The target is the flagellar protein FliJ from Comamonadaceae: MTGTGGLTVAVELATRKRDEAGQALAQVLRRHDHALQQLDQLSSYAADTQGRWSVSAQTHTSPQIVGHYYQFMARLDQTIALQQGVIDEAHRQCLAARKVLMEAEVYLAGLQRLLEKRRQEYARLAARREQKQTDEFASRRRTATPDTCQDKP

The starting design is a 90-residue minibinder: MSDIESLIKFVEKFLDFLEKAADPYERPKSQLKNAEEKAKDDDDAGKIVSKMIKLIDKVIKAFKDLIKDMKKALKDLKDEDDKKKKKKKK

Computed backbone of the complex, before any changes:
């Protein structure tokens, strides 16, 4: 276990980084979705307002009501443009967050493969030690003296 | 129902939407301010987060200005509707 302890900690840290990237992506996705839904509703109301108010303005509307319509539509158009700006920026942030998550996933996967290779190597070495001990025990049953050649290169 | 009465009901519905729509932007703004604090040592990351905060602030202000204008317009629409009802009814 000592041979994989540092690598196990590195996998744990990389897992936390991947999870943090996933949470950041989820937050940006929610902002993007919310902004899209808001724009959808705002655009629908804008279209309905234009249809309803322009009809009233054509029939029997005072100059005050006509003025309110033009001021309201101008400000609504500005609000839609600002909302589109939020959507565009949130989209860019989604793309960036996806890249960060992908990089964290690749890094984590690499560490996990390395950890598995180290565990397999450790298991092979432990199996060789157990086989040697078993062979020495069987040989000791037949003779009383251990082999003196074990320190040679 | 008159064209003005229909417009008043629609404007009231739209105003209700606008008042409810402005509140949800405050949570994303708080999340972004936390991210801005964490990004102080990374100038490029800080600029990106600050840009989104500025955009959200502009949207919140735009909603508040729209609500204010719409409330004023609604009052004048109701006054106009009352004038038309008095002319049509004895």
């Amino acid at each position: 276990m000592t041979g994989t302890g540092g690598l196990t900690v590195a996998v744990e840290l990389a897992t936390r980084k991947r999870d943090e990237a996933g949470q950041a992506l989820a937050q940006v996705l929610r902002r993007h979705d919310h902004a899209l839904q808001q724009l959808d509703q705002l655009s629908s109301y804008a279209a309905d307002t234009q249809g309803r108010w322009s009809v009233s303005a054509q029939t029997h509307t005072s100059p005050q009501i006509v003025g309110h319509y033009y001021q309201f539509m101008a400000r609504l158009d500005q609000t839609i443009a600002l909302q589109q700006g939020v959507i565009d920026e949130a989209h860019r942030q989604c793309l960036a967050a996806r890249k960060v998550l992908m990089e964290a996933e690749v890094y984590l996967a690499g560490l996990q493969r390395l950890l598995e290779k180290r565990r397999q190597e450790y298991a092979r070495l432990a199996a060789r030690r157990e086989q040697k001990q078993t062979d020495e025990f069987a040989s000791r049953r037949r003779t009383a003296t251990p082999d003196t050649c074990q320190d040679k290169p | 129902m008159s064209d003005i009465e229909s417009l008043i009901k629609f404007v009231e519905k739209f105003l209700d939407f606008l008042e409810k729509a402005a509140d949800p932007y405050e949570r994303p703004k708080s999340q972004l301010k936390n991210a801005e604090e964490k990004a102080k040592d990374d100038d490029d990351a800080g600029k990106i987060v600050s840009k989104m905060i500025k955009l959200i602030d502009k949207v919140i202000k735009a909603f508040k200005d729209l609500i204010k204008d719409m409330k004023k317009a609604l009052k004048d629409l109701k006054d106009e509707d009352d004038k038309k009802k008095k002319k049509k009814k004895k």

Two binder helices lie against a helical surface of FliJ. Helix 1 runs along the target's R31 to W53, while helix 2 mainly follows its I65 to Q93. All structures and outcomes here are computed predictions, untested by experiment. Each mutant is built from and compared with the baseline, the best design so far.

Binder F17, on helix 1, packs against the target's Q41, L42 and Y45. What does F17->H do?

The mutant underperforms in silico. Histidine keeps Q41 and Y45 but loses L42, and a smaller, more polar ring is probably a poorer partner for that leucine.

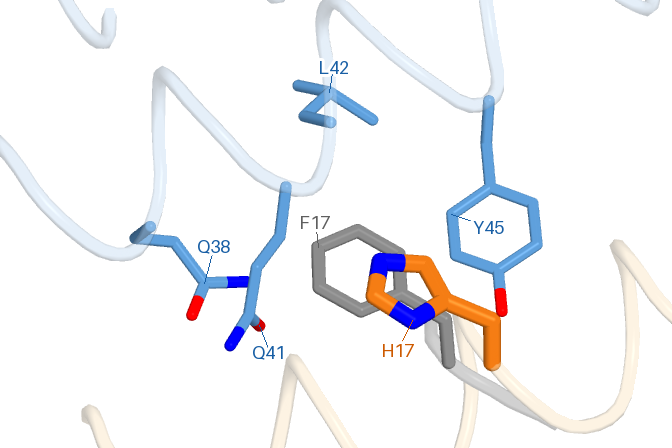
F17->H beside target Q38, Q41, L42 and Y45, with the old side chain in gray, the new one in orange and target residues in blue. Here and below, any dashes link polar atoms that lie close in one sampled model; only those that persist from model to model count as bonds in the text.

Binder L18 only grazes target L42, while binder D76 packs on target H68 and hydrogen-bonds to it. How do L18->M and D76->S fare together?

The pair ranks worse. Methionine reaches L42 and serine keeps the hydrogen bond, but neither position 76 nor binder K72 still packs on H68. Thinner coverage of the histidine may matter, though the two changes cannot be judged separately.

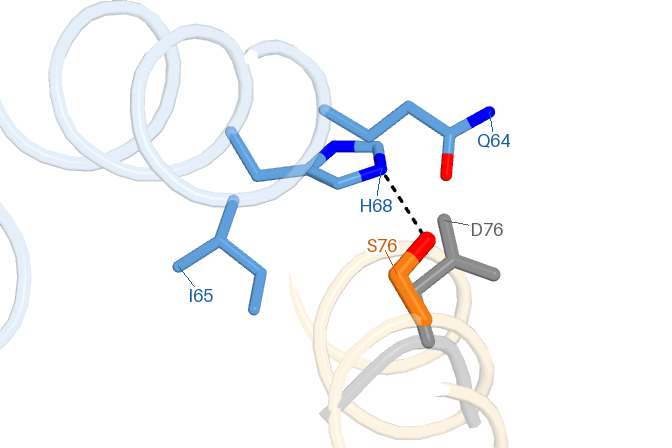
D76->S with target Q64, I65 and H68.

Binder K13 rests on target Y45, and binder L55 on target V86 and E89. What follows from introducing two aromatics, K13->Y and L55->F?

The result is a far poorer predicted binder. Tyrosine scarcely meets Y45, and phenylalanine trades E89 for target G85. Binder L32, I48 and K51 also lose packing on target R31, Q93 and E89, respectively, suggesting that this end of the interface loosens.

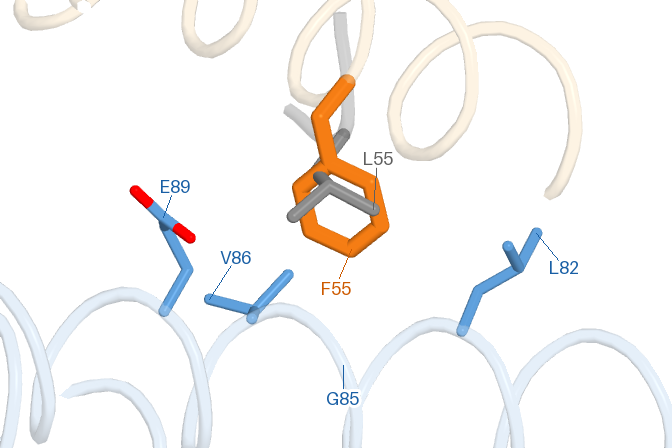
L55->F with target L82, G85, V86 and E89.

Binder F14 spans both target helices, touching L42, Y45, F72 and L76. How does F14->A perform alongside K13->R, which replaces the lysine on Y45?

It underperforms badly in silico. Both new residues make only glancing contact with Y45. Removing a large ring from a hydrophobic cluster is the likelier cause, but the arginine may contribute.

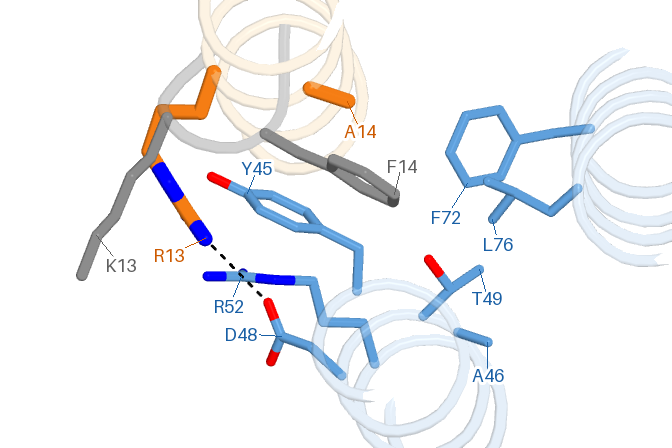
F14->A and K13->R with target Y45, A46, D48, T49, R52, F72 and L76.

What happens with L55->F alone, replacing the binder leucine that lies on target V86 and E89?

This is computed to be unfavorable, though less so than with K13->Y, which suggests that the tyrosine carried a cost of its own. The ring again sits on G85 and V86, and the same packing on target R31, Q93 and E89 disappears. It may be too bulky to let its neighbors settle.

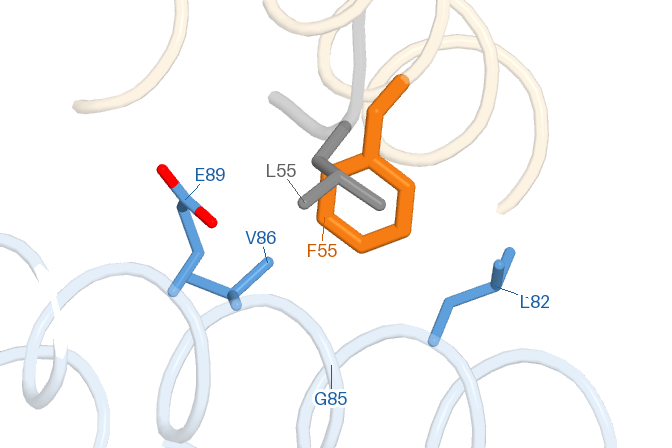
The single change L55->F with target L82, G85, V86 and E89.

Midway along helix 2, binder L66 contacts target F72, R75 and L76. What is the effect of L66->T?

The mutant ranks far worse. Threonine keeps R75 and hydrogen-bonds to target T79, but leaves F72 and L76. Its hydroxyl apparently cannot make up for leucine's hydrophobic bulk, and a beta-branched residue is also less suited to a helix.

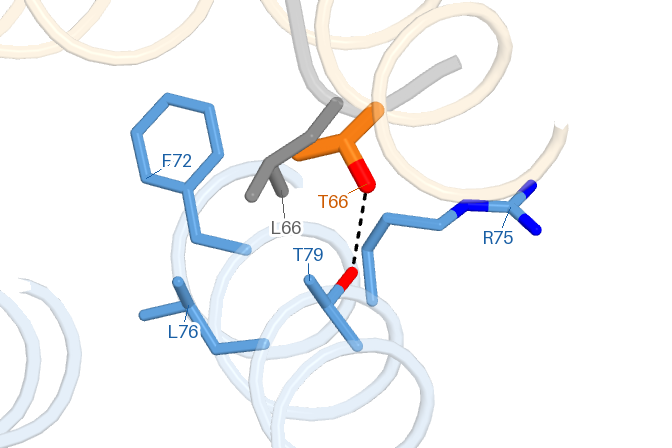
L66->T with target F72, R75, L76 and T79.

Binder K72 and A73 both touch target H68, and A73 also meets target W53. Where do K72->M and A73->K lead?

Together they are predicted to be strongly deleterious, and the binder shifts on the target. Methionine finds no stable partner, while the new lysine hydrogen-bonds to target Q71. Packing on target R31, T79 and L82 is lost too. A charge may be hard to accommodate beside W53, although neither change is tested alone.

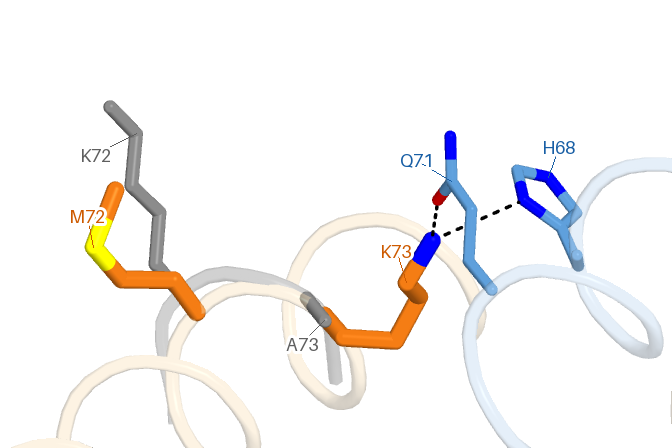
A73->K and K72->M with target H68 and Q71, the old binder superimposed on the new pose.

On helix 1, binder F10 covers target Y45, D48, T49 and R52. How does the smaller side chain of F10->V compare?

It outperforms the starting design in silico and becomes the baseline. Valine retains T49 and R52. Binder S6 now packs on R52, and binder F14 gains target A46 and T49, although binder F14 and L66 both leave target L76. The ring may have been holding helix 1 away from this largely polar patch.

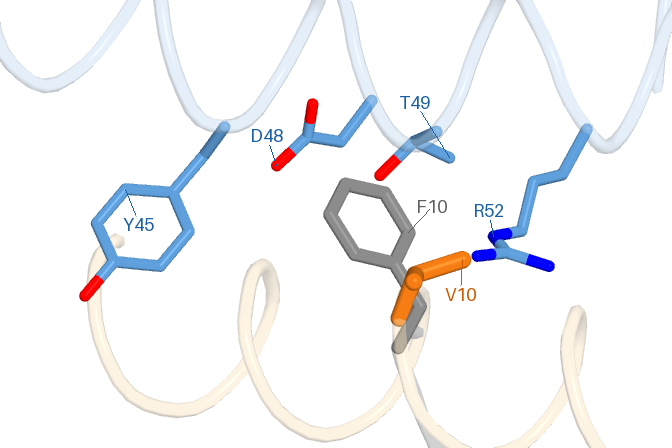
F10->V with target Y45, D48, T49 and R52.

Binder A73 sits against target W53 and H68, and binder E80 brushes target T61 and S62. What comes of A73->F with E80->Q?

The pair is predicted to be neutral and is not kept. Phenylalanine touches target W53, I65, H68, Y69 and F72, and glutamine packs on I65. There seems to be room for a ring at 73, but binder S6, V11 and F14 each lose a contact, perhaps offsetting the gain.

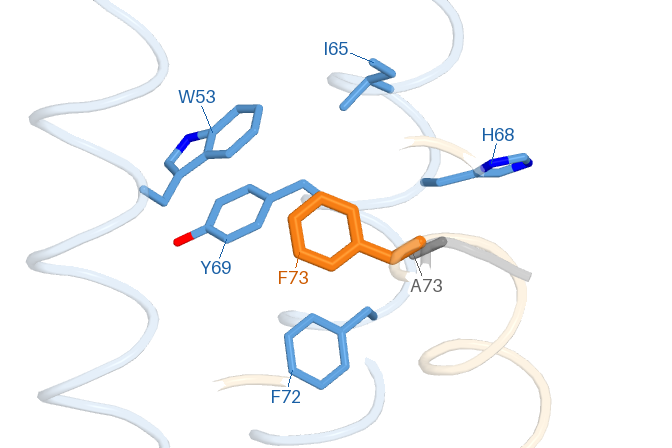
A73->F with target W53, I65, H68, Y69 and F72.

Binder V10 packs on target T49 and R52, and binder D76 still hydrogen-bonds to target H68. What if both are trimmed, with V10->A and D76->A?

The mutant ranks about level with the baseline, which stays. Both alanines make only faint contact, while binder E80 picks up target I65. Unless the changes offset each other, position 10 needs little bulk and the H68 hydrogen bond is dispensable.

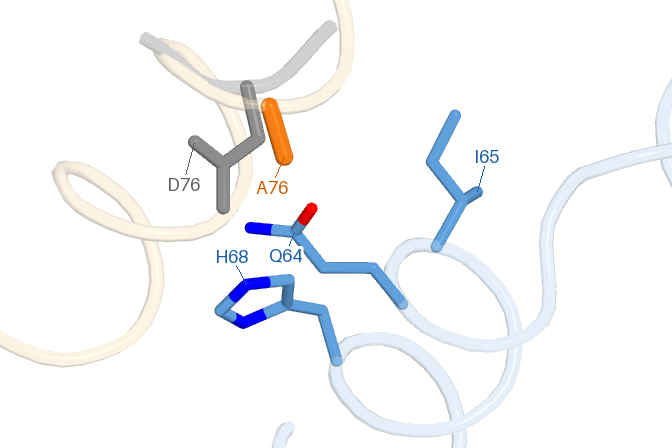
D76->A with target Q64, I65 and H68.

Binder V59, on helix 2, lies against target L82 and Q83. What does V59->L change?

In silico, it makes little difference and is set aside. Leucine extends to target V86, but binder I48 loses its packing and backbone hydrogen bond to target Q93. One gain may simply cancel the other loss.

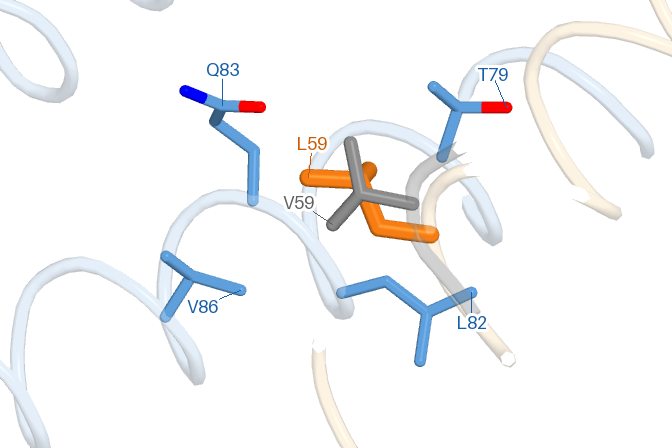
V59->L with target T79, L82, Q83 and V86.

Binder K51 packs on target E89 and forms a salt bridge with it, close to the like charge of target R92. How does K51->R rank?

It ranks much the same, leaving the baseline in place. Arginine preserves both the packing and the salt bridge, and the close approach to R92 disappears. Either positive side chain appears to serve.

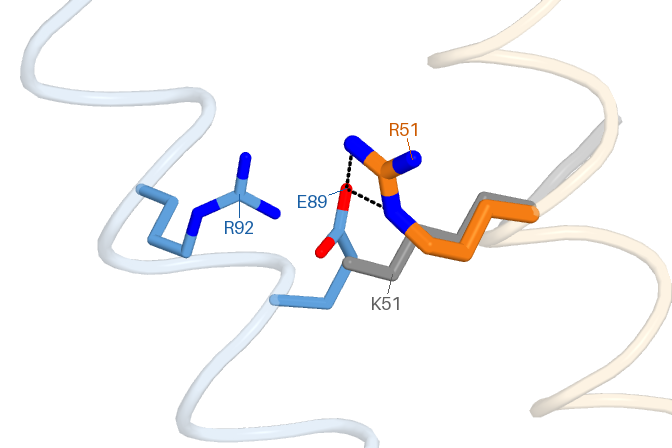
K51->R with target E89 and R92.

Binder F17 contacts target Q41, L42 and Y45, while nearby binder A21 hardly reaches target Q38. What do two added hydroxyls, F17->Y and A21->S, do?

They are computed to be neutral and are not retained. Both hydrogen-bond to Q38, and tyrosine also bonds to the target backbone at Q38 and L42. Unlike histidine, it keeps all of phenylalanine's packing, which may explain why it is tolerated. The new bonds may do little more than replace bonds to water.

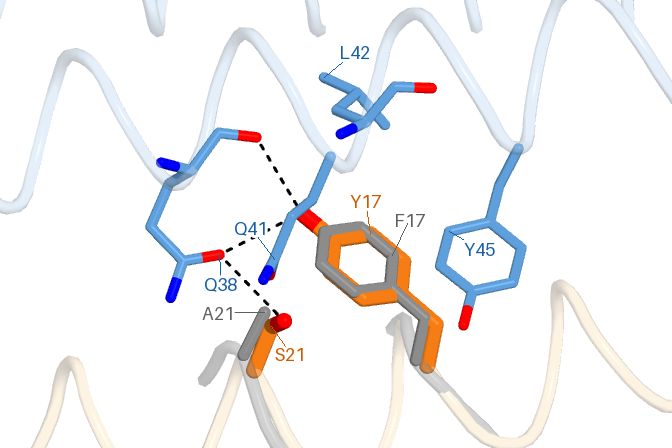
F17->Y and A21->S with target Q38, Q41, L42 and Y45.

Binder P24 packs on target H34. Binder I48 packs on target Q93 and hydrogen-bonds to it through the backbone. What is the outcome of P24->K with I48->D?

This mutant is a better predicted binder and takes over as the baseline. Lysine only skims target H34 and Q38. Aspartate keeps both Q93 contacts and adds a salt bridge to target R92, despite the nearby negative charge of target E89. That bridge is a plausible reason, but replacing proline may also help helix 1 settle, as binder A21 gains a backbone hydrogen bond to Q38 and binder Y25 packs on target Q83.

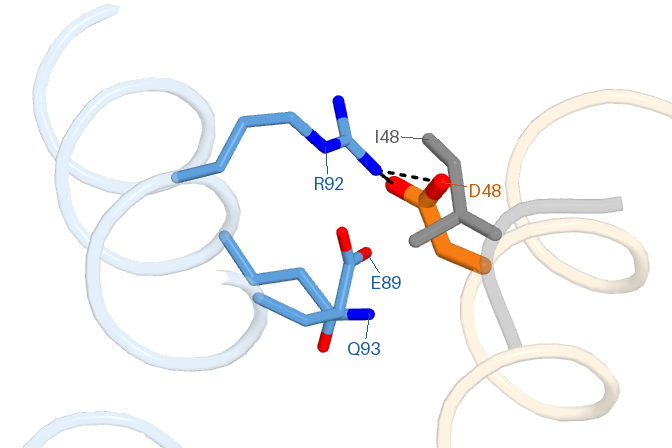
I48->D with target E89, R92 and Q93.

Near the start of helix 1, binder D3 makes slight contact with target R52, V55, S56 and T59. Does D3->H matter?

The change is predicted to be neutral, so the baseline stands. Histidine packs on V55, while binder V11 slips off target W53. This peripheral position seems to contribute little with either residue.

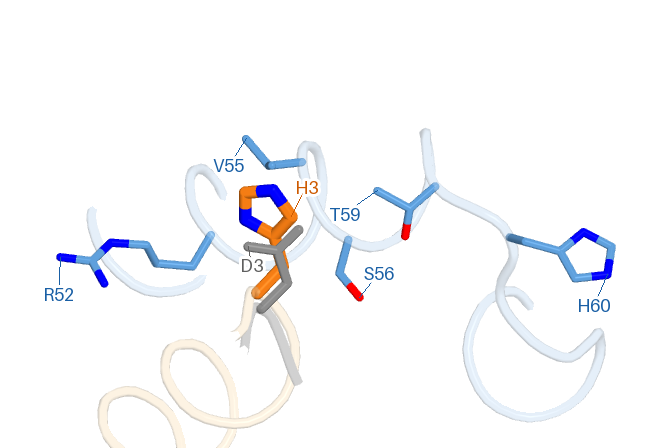
D3->H with target R52, V55, S56, T59 and H60.

Binder M52 rests on target E89 and A90. How does the larger M52->W fare?

It neither outperforms nor underperforms appreciably in silico, and is not adopted. Tryptophan keeps A90 and exchanges E89 for target R31 and V86. Binder L32 loses R31, so the ring may be redistributing contact more than adding it.

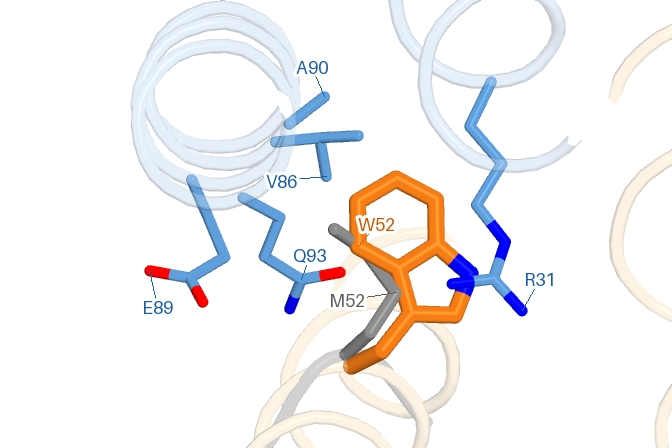
M52->W with target R31, V86, E89, A90 and Q93.

Toward the end of helix 2, binder K84 just brushes H60 in a target loop. What does K84->R do?

The ranking is essentially unmoved, and the baseline is retained. Arginine packs on H60 and hydrogen-bonds to it, but binder E80 exchanges its hydrogen bond to target S62 for packing on target I65. Such trades at the edge of the site probably count for little.

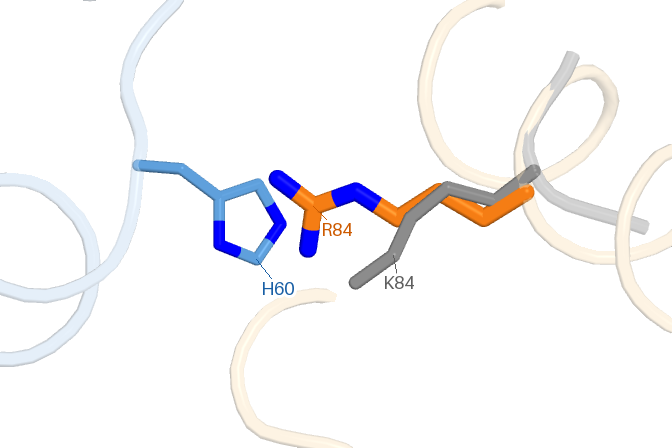
K84->R with target H60.

The best design overall carries F10->V, P24->K and I48->D. It ranks far better than the starting design, and its interface is predicted with confidence.

Its sequence is: MSDIESLIKVVEKFLDFLEKAADKYERPKSQLKNAEEKAKDDDDAGKDVSKMIKLIDKVIKAFKDLIKDMKKALKDLKDEDDKKKKKKKK

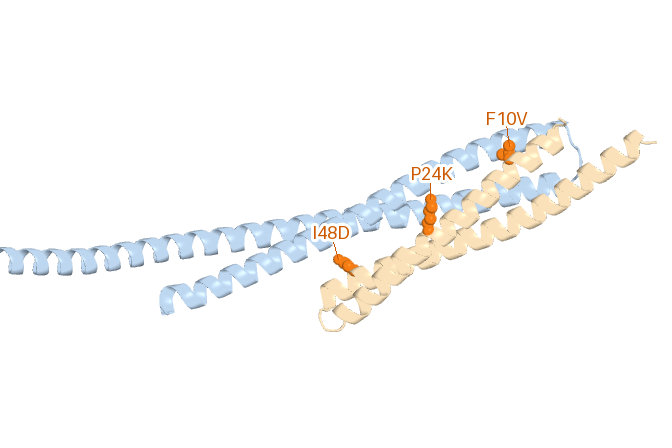
The final complex, with the target in pale blue, the binder in pale orange and the side chains that differ from the start as orange spheres.

The predictions favor a hydrophobic center on the binder: phenylalanine at 14 against target L42, Y45 and F72, phenylalanine or tyrosine at 17 over target L42, and leucine at 66 beside target R75. The evidence for 14 comes from a paired change. Position 10, facing target T49 and R52, does better with valine than with phenylalanine, and position 55, near target E89, does better with leucine than with phenylalanine.

Around that center, the predictions favor complementary charges. Lysine or arginine at binder 51 pairs with target E89, and aspartate at binder 48, introduced together with lysine at 24, pairs with target R92. Binder D65 and D69, never varied, form salt bridges with target R75.

The modelled results argue against smaller, more polar residues at binder 17 and 66, and less directly against tyrosine at 13, alanine at 14, and lysine at 73 combined with methionine at 72. Larger side chains at 3, 52, 59 and 84 make new contacts without any predicted gain in binding.